Side-chain swaps in a nanobody designed against the iron donor protein CyaY

Target, CyaY from Alphaproteobacteria: MGFKKGVQGVISLAMSTAPEKPPFDNFLEETFRFIQERLEEELGDTVEIDRTEDTLSIELEDGQHYYLSTMVIRESIGLSSPLSGRRTFYYDKEKNSWLSIRDNSDLYELLGEEFTTLCGATIRFD

Starting nanobody (VHH): QVQLQESGGGLVQAGGSLRLSCAASGNISDLPVVGWYRQAPGKEREFVAAILWSGVAEYADSVKGRFTISRDNAKNTVYLQMNSLKPEDTAVYYCASAYRKYWGQGTQVTVSS

Predicted structure:
């Protein structure tokens, strides 16, 4: 079973800022792996997940799709959600959390609430 | 500690443009995210746009294609270029940082018909 990967937009790199990144590349891979593991544990064969180095694609049984991705400099997580739309998250080291740059929403809380709503079972990423 | 100063507000005719500035002082390296928010009379404060230090930006749907957020890290300044202004854009515009821990005083933008 394949699913359609979207084409990543082409964005010019910010030339002066890339080398000073927080050490979030380990956190990013761990975050995508953790989300996949929790969903597979709770949803089993009813969810179809494809993870790459830079993306996490999640298809629910009813065909709804979540897509998580990172930018070339691996500083943030971009989320495409069928419920909340497009959101960008930045890792806050003080709170040890991925927080929305829009409103400080926590990535795990948002996903937990949305998957619980869509799947009819309590799903948490804690 | 960080202090934020907005400037560039004013009165403009519909269809016009304004450029808001948010100058930061203090530990600017502690400002990975800076955003613009606005509040019209009788309404709650709402998100307009935000930008990471790297230049990655997010916009409210109501302003996409008309507003552009940018930052000049050498000048410790974040800008909001507002084009094709509408009367609905009339509000006090606030600059905020560190996940809205630090706020400026606000600058009034009034768009007349």
């Amino acid at each position: 079973m394949g699913f359609k990967k979207g084409v990543q937009g082409v964005i010019s790199l910010a030339m002066s800022t890339a080398p000073e990144k927080p050490p979030f590349d380990n956190f990013l891979e761990e975050t995508f792996r953790f989300i996949q593991e929790r969903l597979e544990e709770e949803l089993g064969d009813t969810v179809e997940i494809d993870r790459t180095e830079d993306t996490l694609s999640i298809e629910l049984e009813d065909g709804q799709h979540y897509y998580l991705s990172t930018m070339v400099i691996r500083e943030s997580i971009g989320l495409s959600s069928p419920l909340s739309g497009r959101r960008t998250f930045y890792y806050d080291k003080e709170k040890n959390s991925w927080l929305s740059i829009r409103d400080n929403s926590d990535l795990y809380e948002l996903l937990g609430e949305e998957f619980t709503t869509l799947c009819g079972a309590t799903i948490r990423f804690d | 500690q960080v202090q934020l100063q907005e400037s560039g507000g004013g009165l403009v005719q519909a269809g016009g443009s304004l450029r808001l500035s948010c100058a930061a002082s203090g530990n600017i390296s502690d400002l990975p995210v800076v955003g613009w928010y606005r509040q019209a009379p009788g309404k709650e404060r709402e998100f307009v746009a935000a930008i990471l230090w790297s230049g990655v930006a997010e916009y409210a749907d109501s302003v996409k294609g008309r507003f552009t957020i940018s930052r000049d890290n050498a000048k410790n300044t974040v800008y909001l270029q507002m084009n094709s202004l509408k009367p609905e854009d009339t509000a006090v515009y606030y600059c905020a940082s560190a996940y809205r821990k630090y706020w400026g005083q606000g600058t009034q933008v009034t768009v007349s018909s």

All structures and binding effects described here were computed from models of the interface, and none was measured. Residues are numbered sequentially along each chain, not by an antibody scheme.

The site comprised target strand residues, including R87, T88, Y90 and D92, and the loop from I101 to N104. Binder P32 and V33 (CDR1) and L52 (CDR2) lay against target Y90, while binder V33, A50 and L52 covered target I101. Binder Y37, F47, E58 and Y59 met target R102, and binder Y99 and R100 (CDR3) reached the end of that loop. Each round was built on and compared with the reference, the best design up to that point.

Round 1. There was reason to expect that A50V with E58T, both in CDR2, would make binding much weaker. No reliable pose emerged. Binder A50 had rested on target I101, while binder E58 had formed a salt bridge with target R102, hydrogen-bonded to T88 and lain against R87 and I101. Threonine is shorter and uncharged, and valine needs more room than alanine, so either swap could have been responsible.

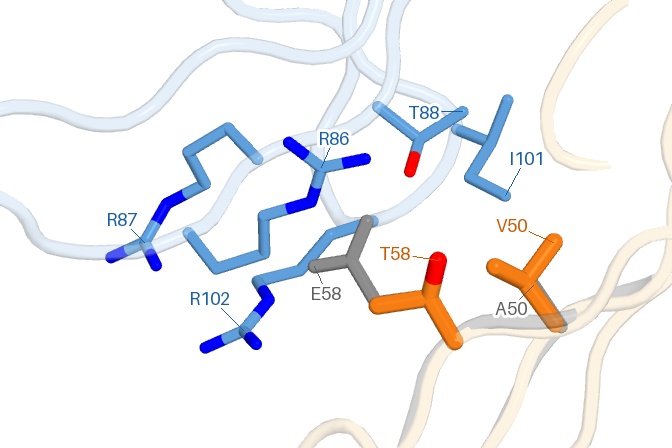
Binder E58T and A50V, laid onto the earlier pose near target R87, T88, I101 and R102, with old side chains gray, new ones orange and target residues blue. The close-ups each come from a single predicted structure, whose polar contacts are dashed; only those that persist from model to model count as bonds in the text.

Round 2. The variant with P32L in CDR1 and Y99P in CDR3 was predicted to bind better, and it became the reference. Binder L32 lost steady contact with target Y90. Binder P99 kept the tyrosine's contact with Y90 and its backbone hydrogen bond to target N104, exchanging contacts with target D92 and L99 for I101 and D103. Binder Y59 and R100 lost hydrogen bonds, so the contacts did not readily explain the gain. Proline may have helped by stiffening the loop.

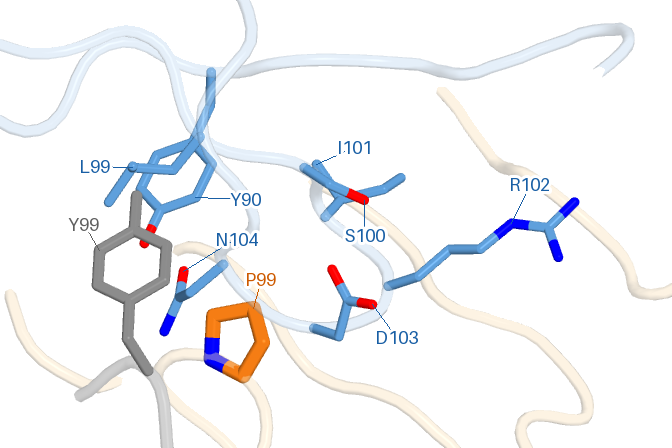
Binder Y99P beside target Y90, I101, D103 and N104.

Round 3. The binder with A98R and K101G in CDR3 was predicted to outbind the reference, and both swaps were kept. Binder A98 had offered only a backbone hydrogen bond to target N104. R98 hydrogen-bonded to the backbone of target I101 and R102 and lay along D103 and N104, plausibly because arginine's long side chain can reach backbone carbonyls. Binder position 101 made no lasting contact before or after. The pose shifted, bringing binder L32 onto target Y90 and costing binder P99 its packing against the target loop.

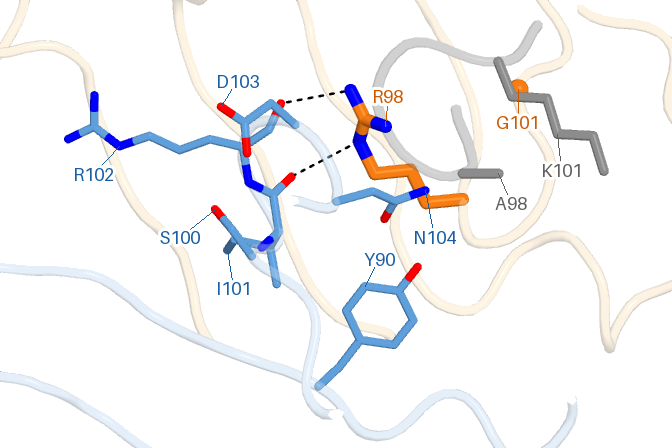
Binder A98R and K101G, with target I101, R102, D103 and N104.

Round 4. W53S in CDR2 with P99A in CDR3 was expected to lower affinity. Binder W53 had leaned on target K21, whereas serine made no stable contact. Binder A99 only grazed target Y90, losing the proline's contact with D92 and its backbone bond to N104. Both swaps removed a ring, and the lost surface probably mattered.

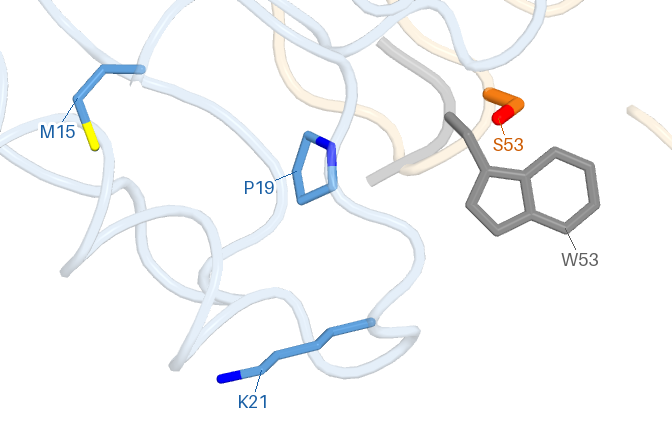
Binder W53S near target M15, P19 and K21.

Round 5. What E58N with R98Y produced, in the model, was far weaker binding. The binder could not be placed with confidence. Asparagine at binder 58 could not form the salt bridge to target R102, and tyrosine at 98 lacked the guanidinium group suited to the backbone of target I101 and R102. Their effects could not be separated.

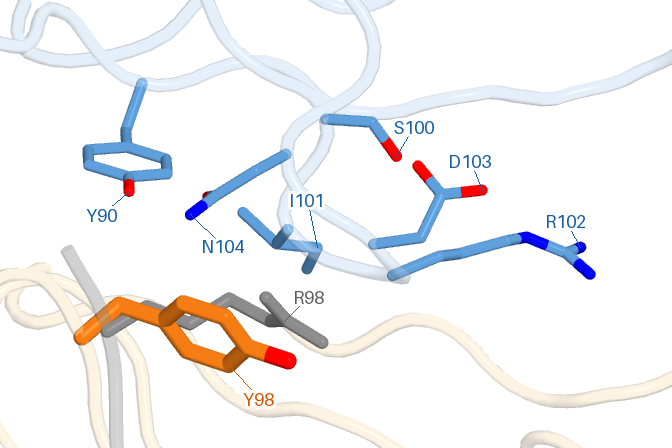
Binder R98Y, laid onto the earlier pose beside target Y90 and I101 to N104.

Round 6. V33M in CDR1 with E58K gave reason to expect much weaker binding, and no dependable pose was found. Binder V33 had sat against target Y90 and I101, where the longer methionine may not have fitted. Lysine at binder 58 would have put a positive charge beside target R87 and R102, a likely source of repulsion.

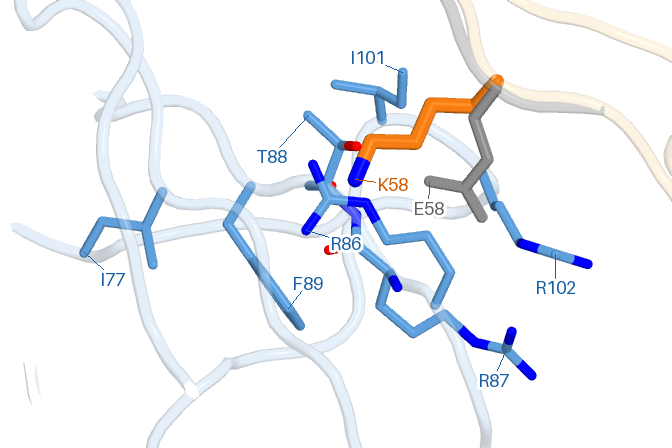
Binder E58K, laid onto the earlier pose among target R86, R87, T88 and R102.

Round 7. The computed verdict on L32V with R98D was strongly detrimental. Binder V32 still touched target Y90. Binder D98 hydrogen-bonded to target N104 but lost the arginine's bonds to the I101 and R102 backbone, which a carboxylate cannot donate. In the shifted pose, binder W53 left target K21, and binder P99 lost target Y90 and its backbone bond to N104.

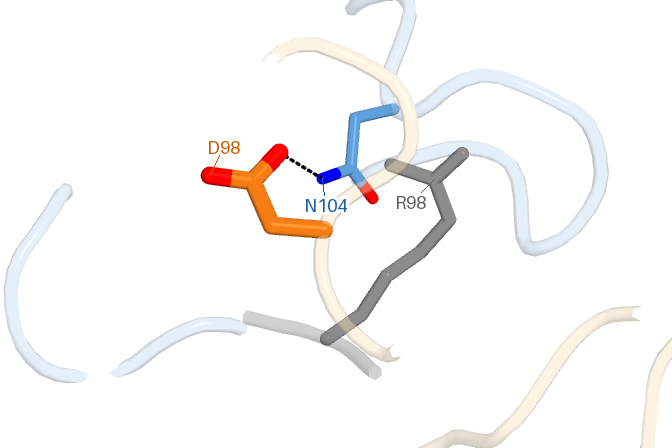
Binder R98D near target N104, with the old binder laid onto the new pose.

Round 8. The binder with W53I and R98H was predicted to underperform the reference. Binder I53 lost the tryptophan's contact with target K21, and the pose moved. Binder H98 touched only target N104, apparently unable to reproduce the arginine's reach to the backbone of I101 and R102.

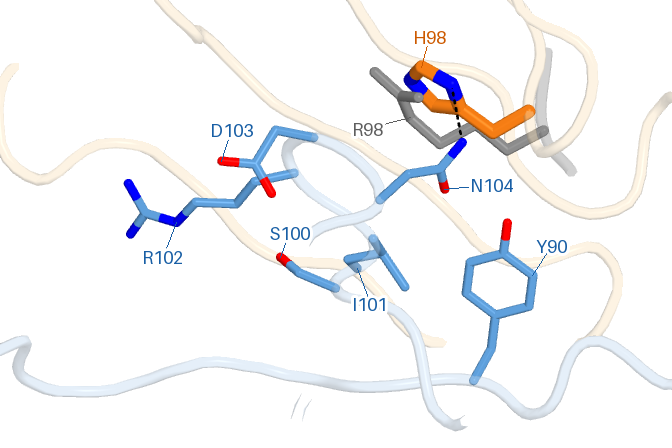
Binder R98H alongside target Y90 and I101 to N104.

Round 9. S54N with E58S, both in CDR2, was expected to lower affinity sharply. Modelling gave no trustworthy pose. In the reference, binder S54 had hydrogen-bonded to target E75, an arrangement the larger asparagine might have disturbed. Serine at binder 58 could still make hydrogen bonds but lacked the length and charge to pair with target R102.

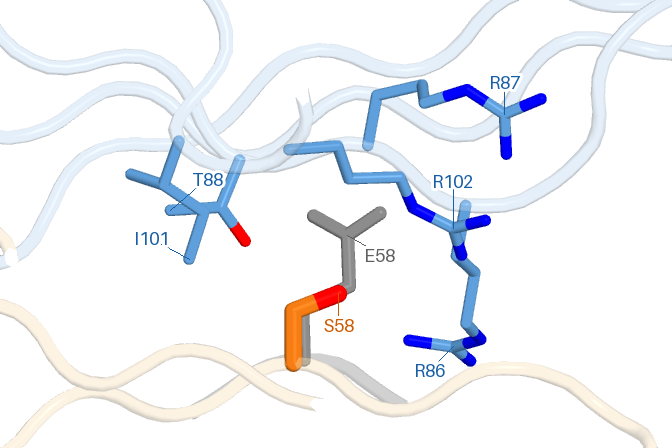
Binder E58S with target R86, R87, T88 and R102.

Round 10. S54N with E58L likewise produced far weaker predicted binding and no settled pose. Leucine at binder 58 offered bulk but no polar group for target T88 or R102. Because S54N was present in this round and the previous one, neither result could be assigned to position 58 alone.

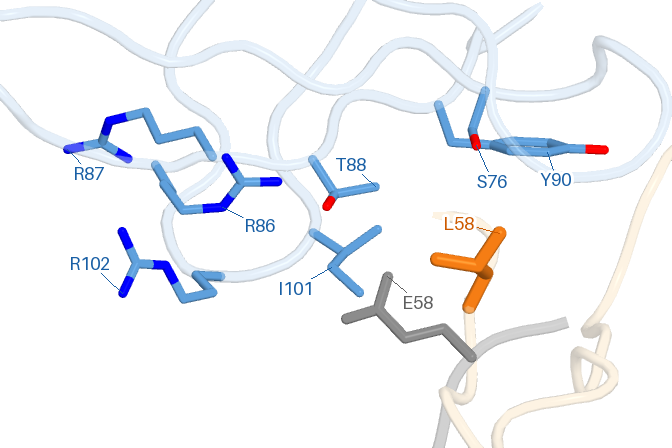
Binder E58L with target R87, T88, I101 and R102.

Round 11. There was reason to expect that I28T in CDR1 with V56T in CDR2 would strengthen binding, and both were carried forward. Binder position 28 had no persistent target contact in either form. Binder V56 had only brushed target S76 and T88, whereas T56 hydrogen-bonded to target E75. A hydroxyl on a side chain of similar shape was a plausible source of the gain, although I28T may have contributed indirectly.

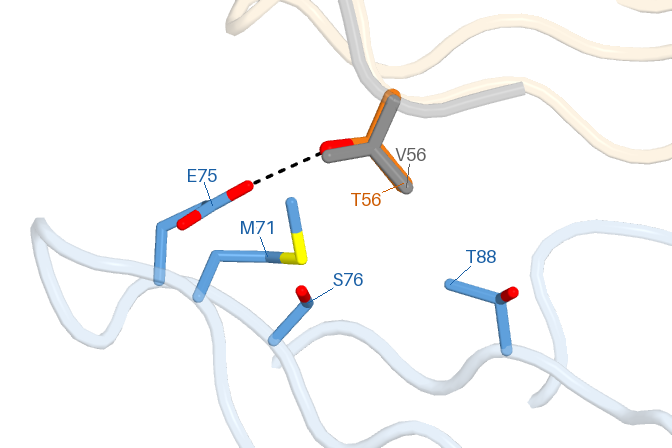
Binder V56T near target M71, E75, S76 and T88.

Round 12. The variant with V33I and Y59R, the latter in CDR2, was computed to bind far more weakly. Binder I33 kept the valine's contacts with target Y90 and I101, and R59, like the tyrosine, scarcely reached target R102. These contacts did not explain the decline. Elsewhere, binder L32 and R98 lost target Y90, and R98 lost its bond to the I101 backbone, while binder L52 gained I101 and E58 gained a bond to T88.

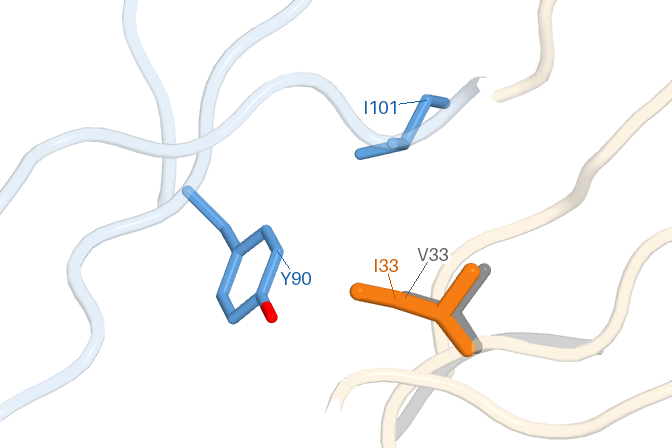
Binder V33I against target Y90 and I101, with the old binder laid onto the new pose.

Round 13. The binder with R98L and P99L was predicted to fall far short of the reference. Binder L98 touched only target D103, having no side-chain donor for the I101 and R102 backbone. Binder L99 still met target Y90 and D92 but lost the backbone bond to N104, and binder W53 and S54 stopped packing against target E75. Nonpolar contact seemed a poor substitute for the CDR3 hydrogen bonds.

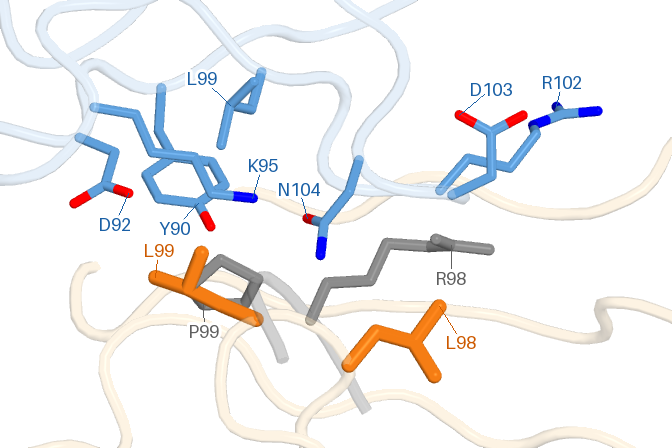
Binder R98L and P99L with target Y90, D92, R102, D103 and N104.

Round 14. A57W with E58W in CDR2 was expected to reduce affinity greatly, and the model reached no credible pose. Binder A57 had made only marginal contact with target I101. Adjacent tryptophans may have crowded this patch, besides removing the charge that paired binder E58 with target R102.

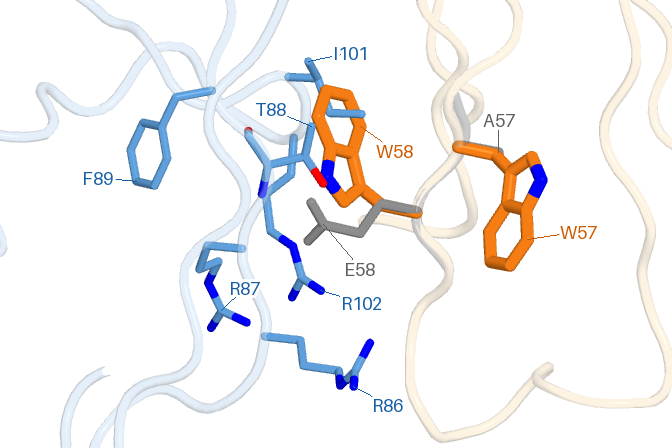
Binder E58W and A57W, laid onto the earlier pose near target R87, T88, I101 and R102.

Round 15. What T56V with P99N produced was much weaker modelled binding. Restoring valine at binder 56 traded the hydrogen bond to target E75 for contact with M71, and binder W53 and S54 also lost their packing on E75. Binder N99 kept target Y90 but lost D92 and the backbone bond to N104. The result fitted a role for the threonine hydroxyl without isolating it.

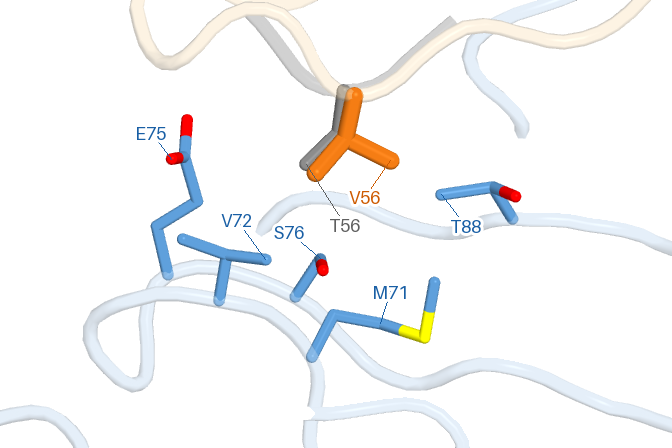
Binder T56V near target M71, E75, S76 and T88.

Round 16. L32F with P99L gave reason to expect far weaker binding. Binder F32 reached target E75 as well as Y90, but binder L99 only skimmed Y90 and D92. The pose shifted, the backbone bond to target N104 passed from binder position 99 to R98, and binder W53 lost target I73 and E75. The larger side chains may have displaced the loops.

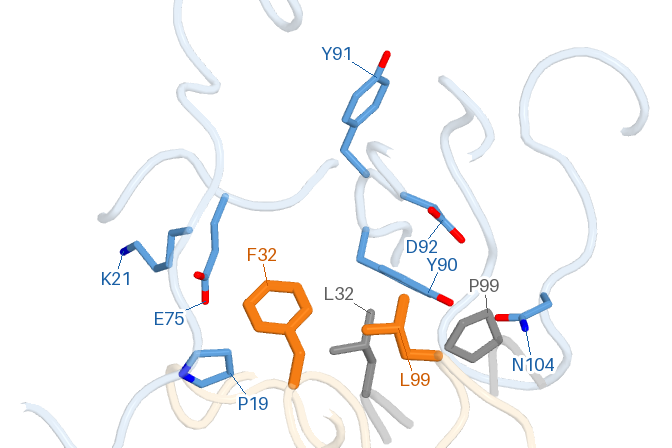
Binder L32F and P99L with target E75, Y90, D92 and N104.

Round 17. The predicted effect of S54D with P99R was strongly detrimental. Binder R99 formed salt bridges with target D92 and E94 but gave up the proline's hold on Y90 and N104. Binder D54 touched target I73 instead of bonding to E75, probably repelled by the like charge. Binder T56 also lost its bond to E75, and binder R98 its bond to the target I101 backbone. The new salt bridges evidently did not compensate.

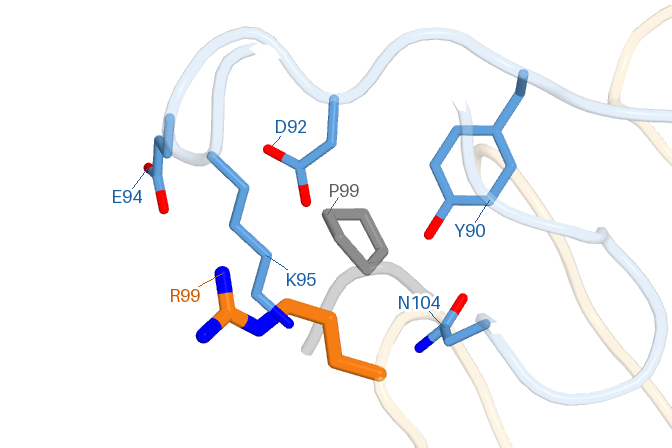
Binder P99R with target Y90, D92, E94 and N104.

The best design came from round 11 and carried I28T, P32L, V56T, A98R, Y99P and K101G. Its interface was modelled with confidence, and it was predicted to bind far better than the starting nanobody.

Final nanobody: QVQLQESGGGLVQAGGSLRLSCAASGNTSDLLVVGWYRQAPGKEREFVAAILWSGTAEYADSVKGRFTISRDNAKNTVYLQMNSLKPEDTAVYYCASRPRGYWGQGTQVTVSS

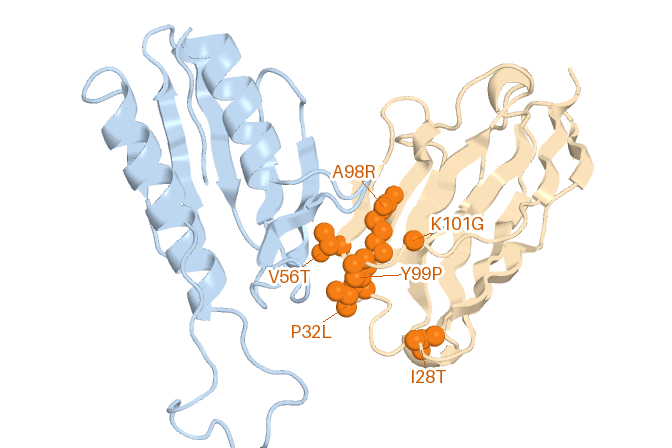
The final complex, with the target pale blue, the binder pale orange and side chains that differ from the start as orange spheres.

Because swaps always came in pairs, preferences at single positions remained inferences. The predictions favored a nonpolar core, with binder L32, V33, A50 and L52 over target Y90 and I101, and framework Y37 and F47 at target R102. They most consistently favored glutamate at binder 58, paired with target R102 and bonded to T88, since every variant that replaced it lost a reliable pose. In CDR3 they favored arginine at 98, donating hydrogen bonds to the target loop backbone, and proline at 99, against target Y90 and D92 with its backbone bonded to N104. Around target E75, they favored small hydroxyl side chains at binder 54 and 56, with tryptophan at 53 extending to target K21 and I73. The changes to avoid, on these predictions, were loss or reversal of the charge at 58, an acid facing target E75, added bulk in the core, and replacement of R98 or P99, even where the substitute made new contacts.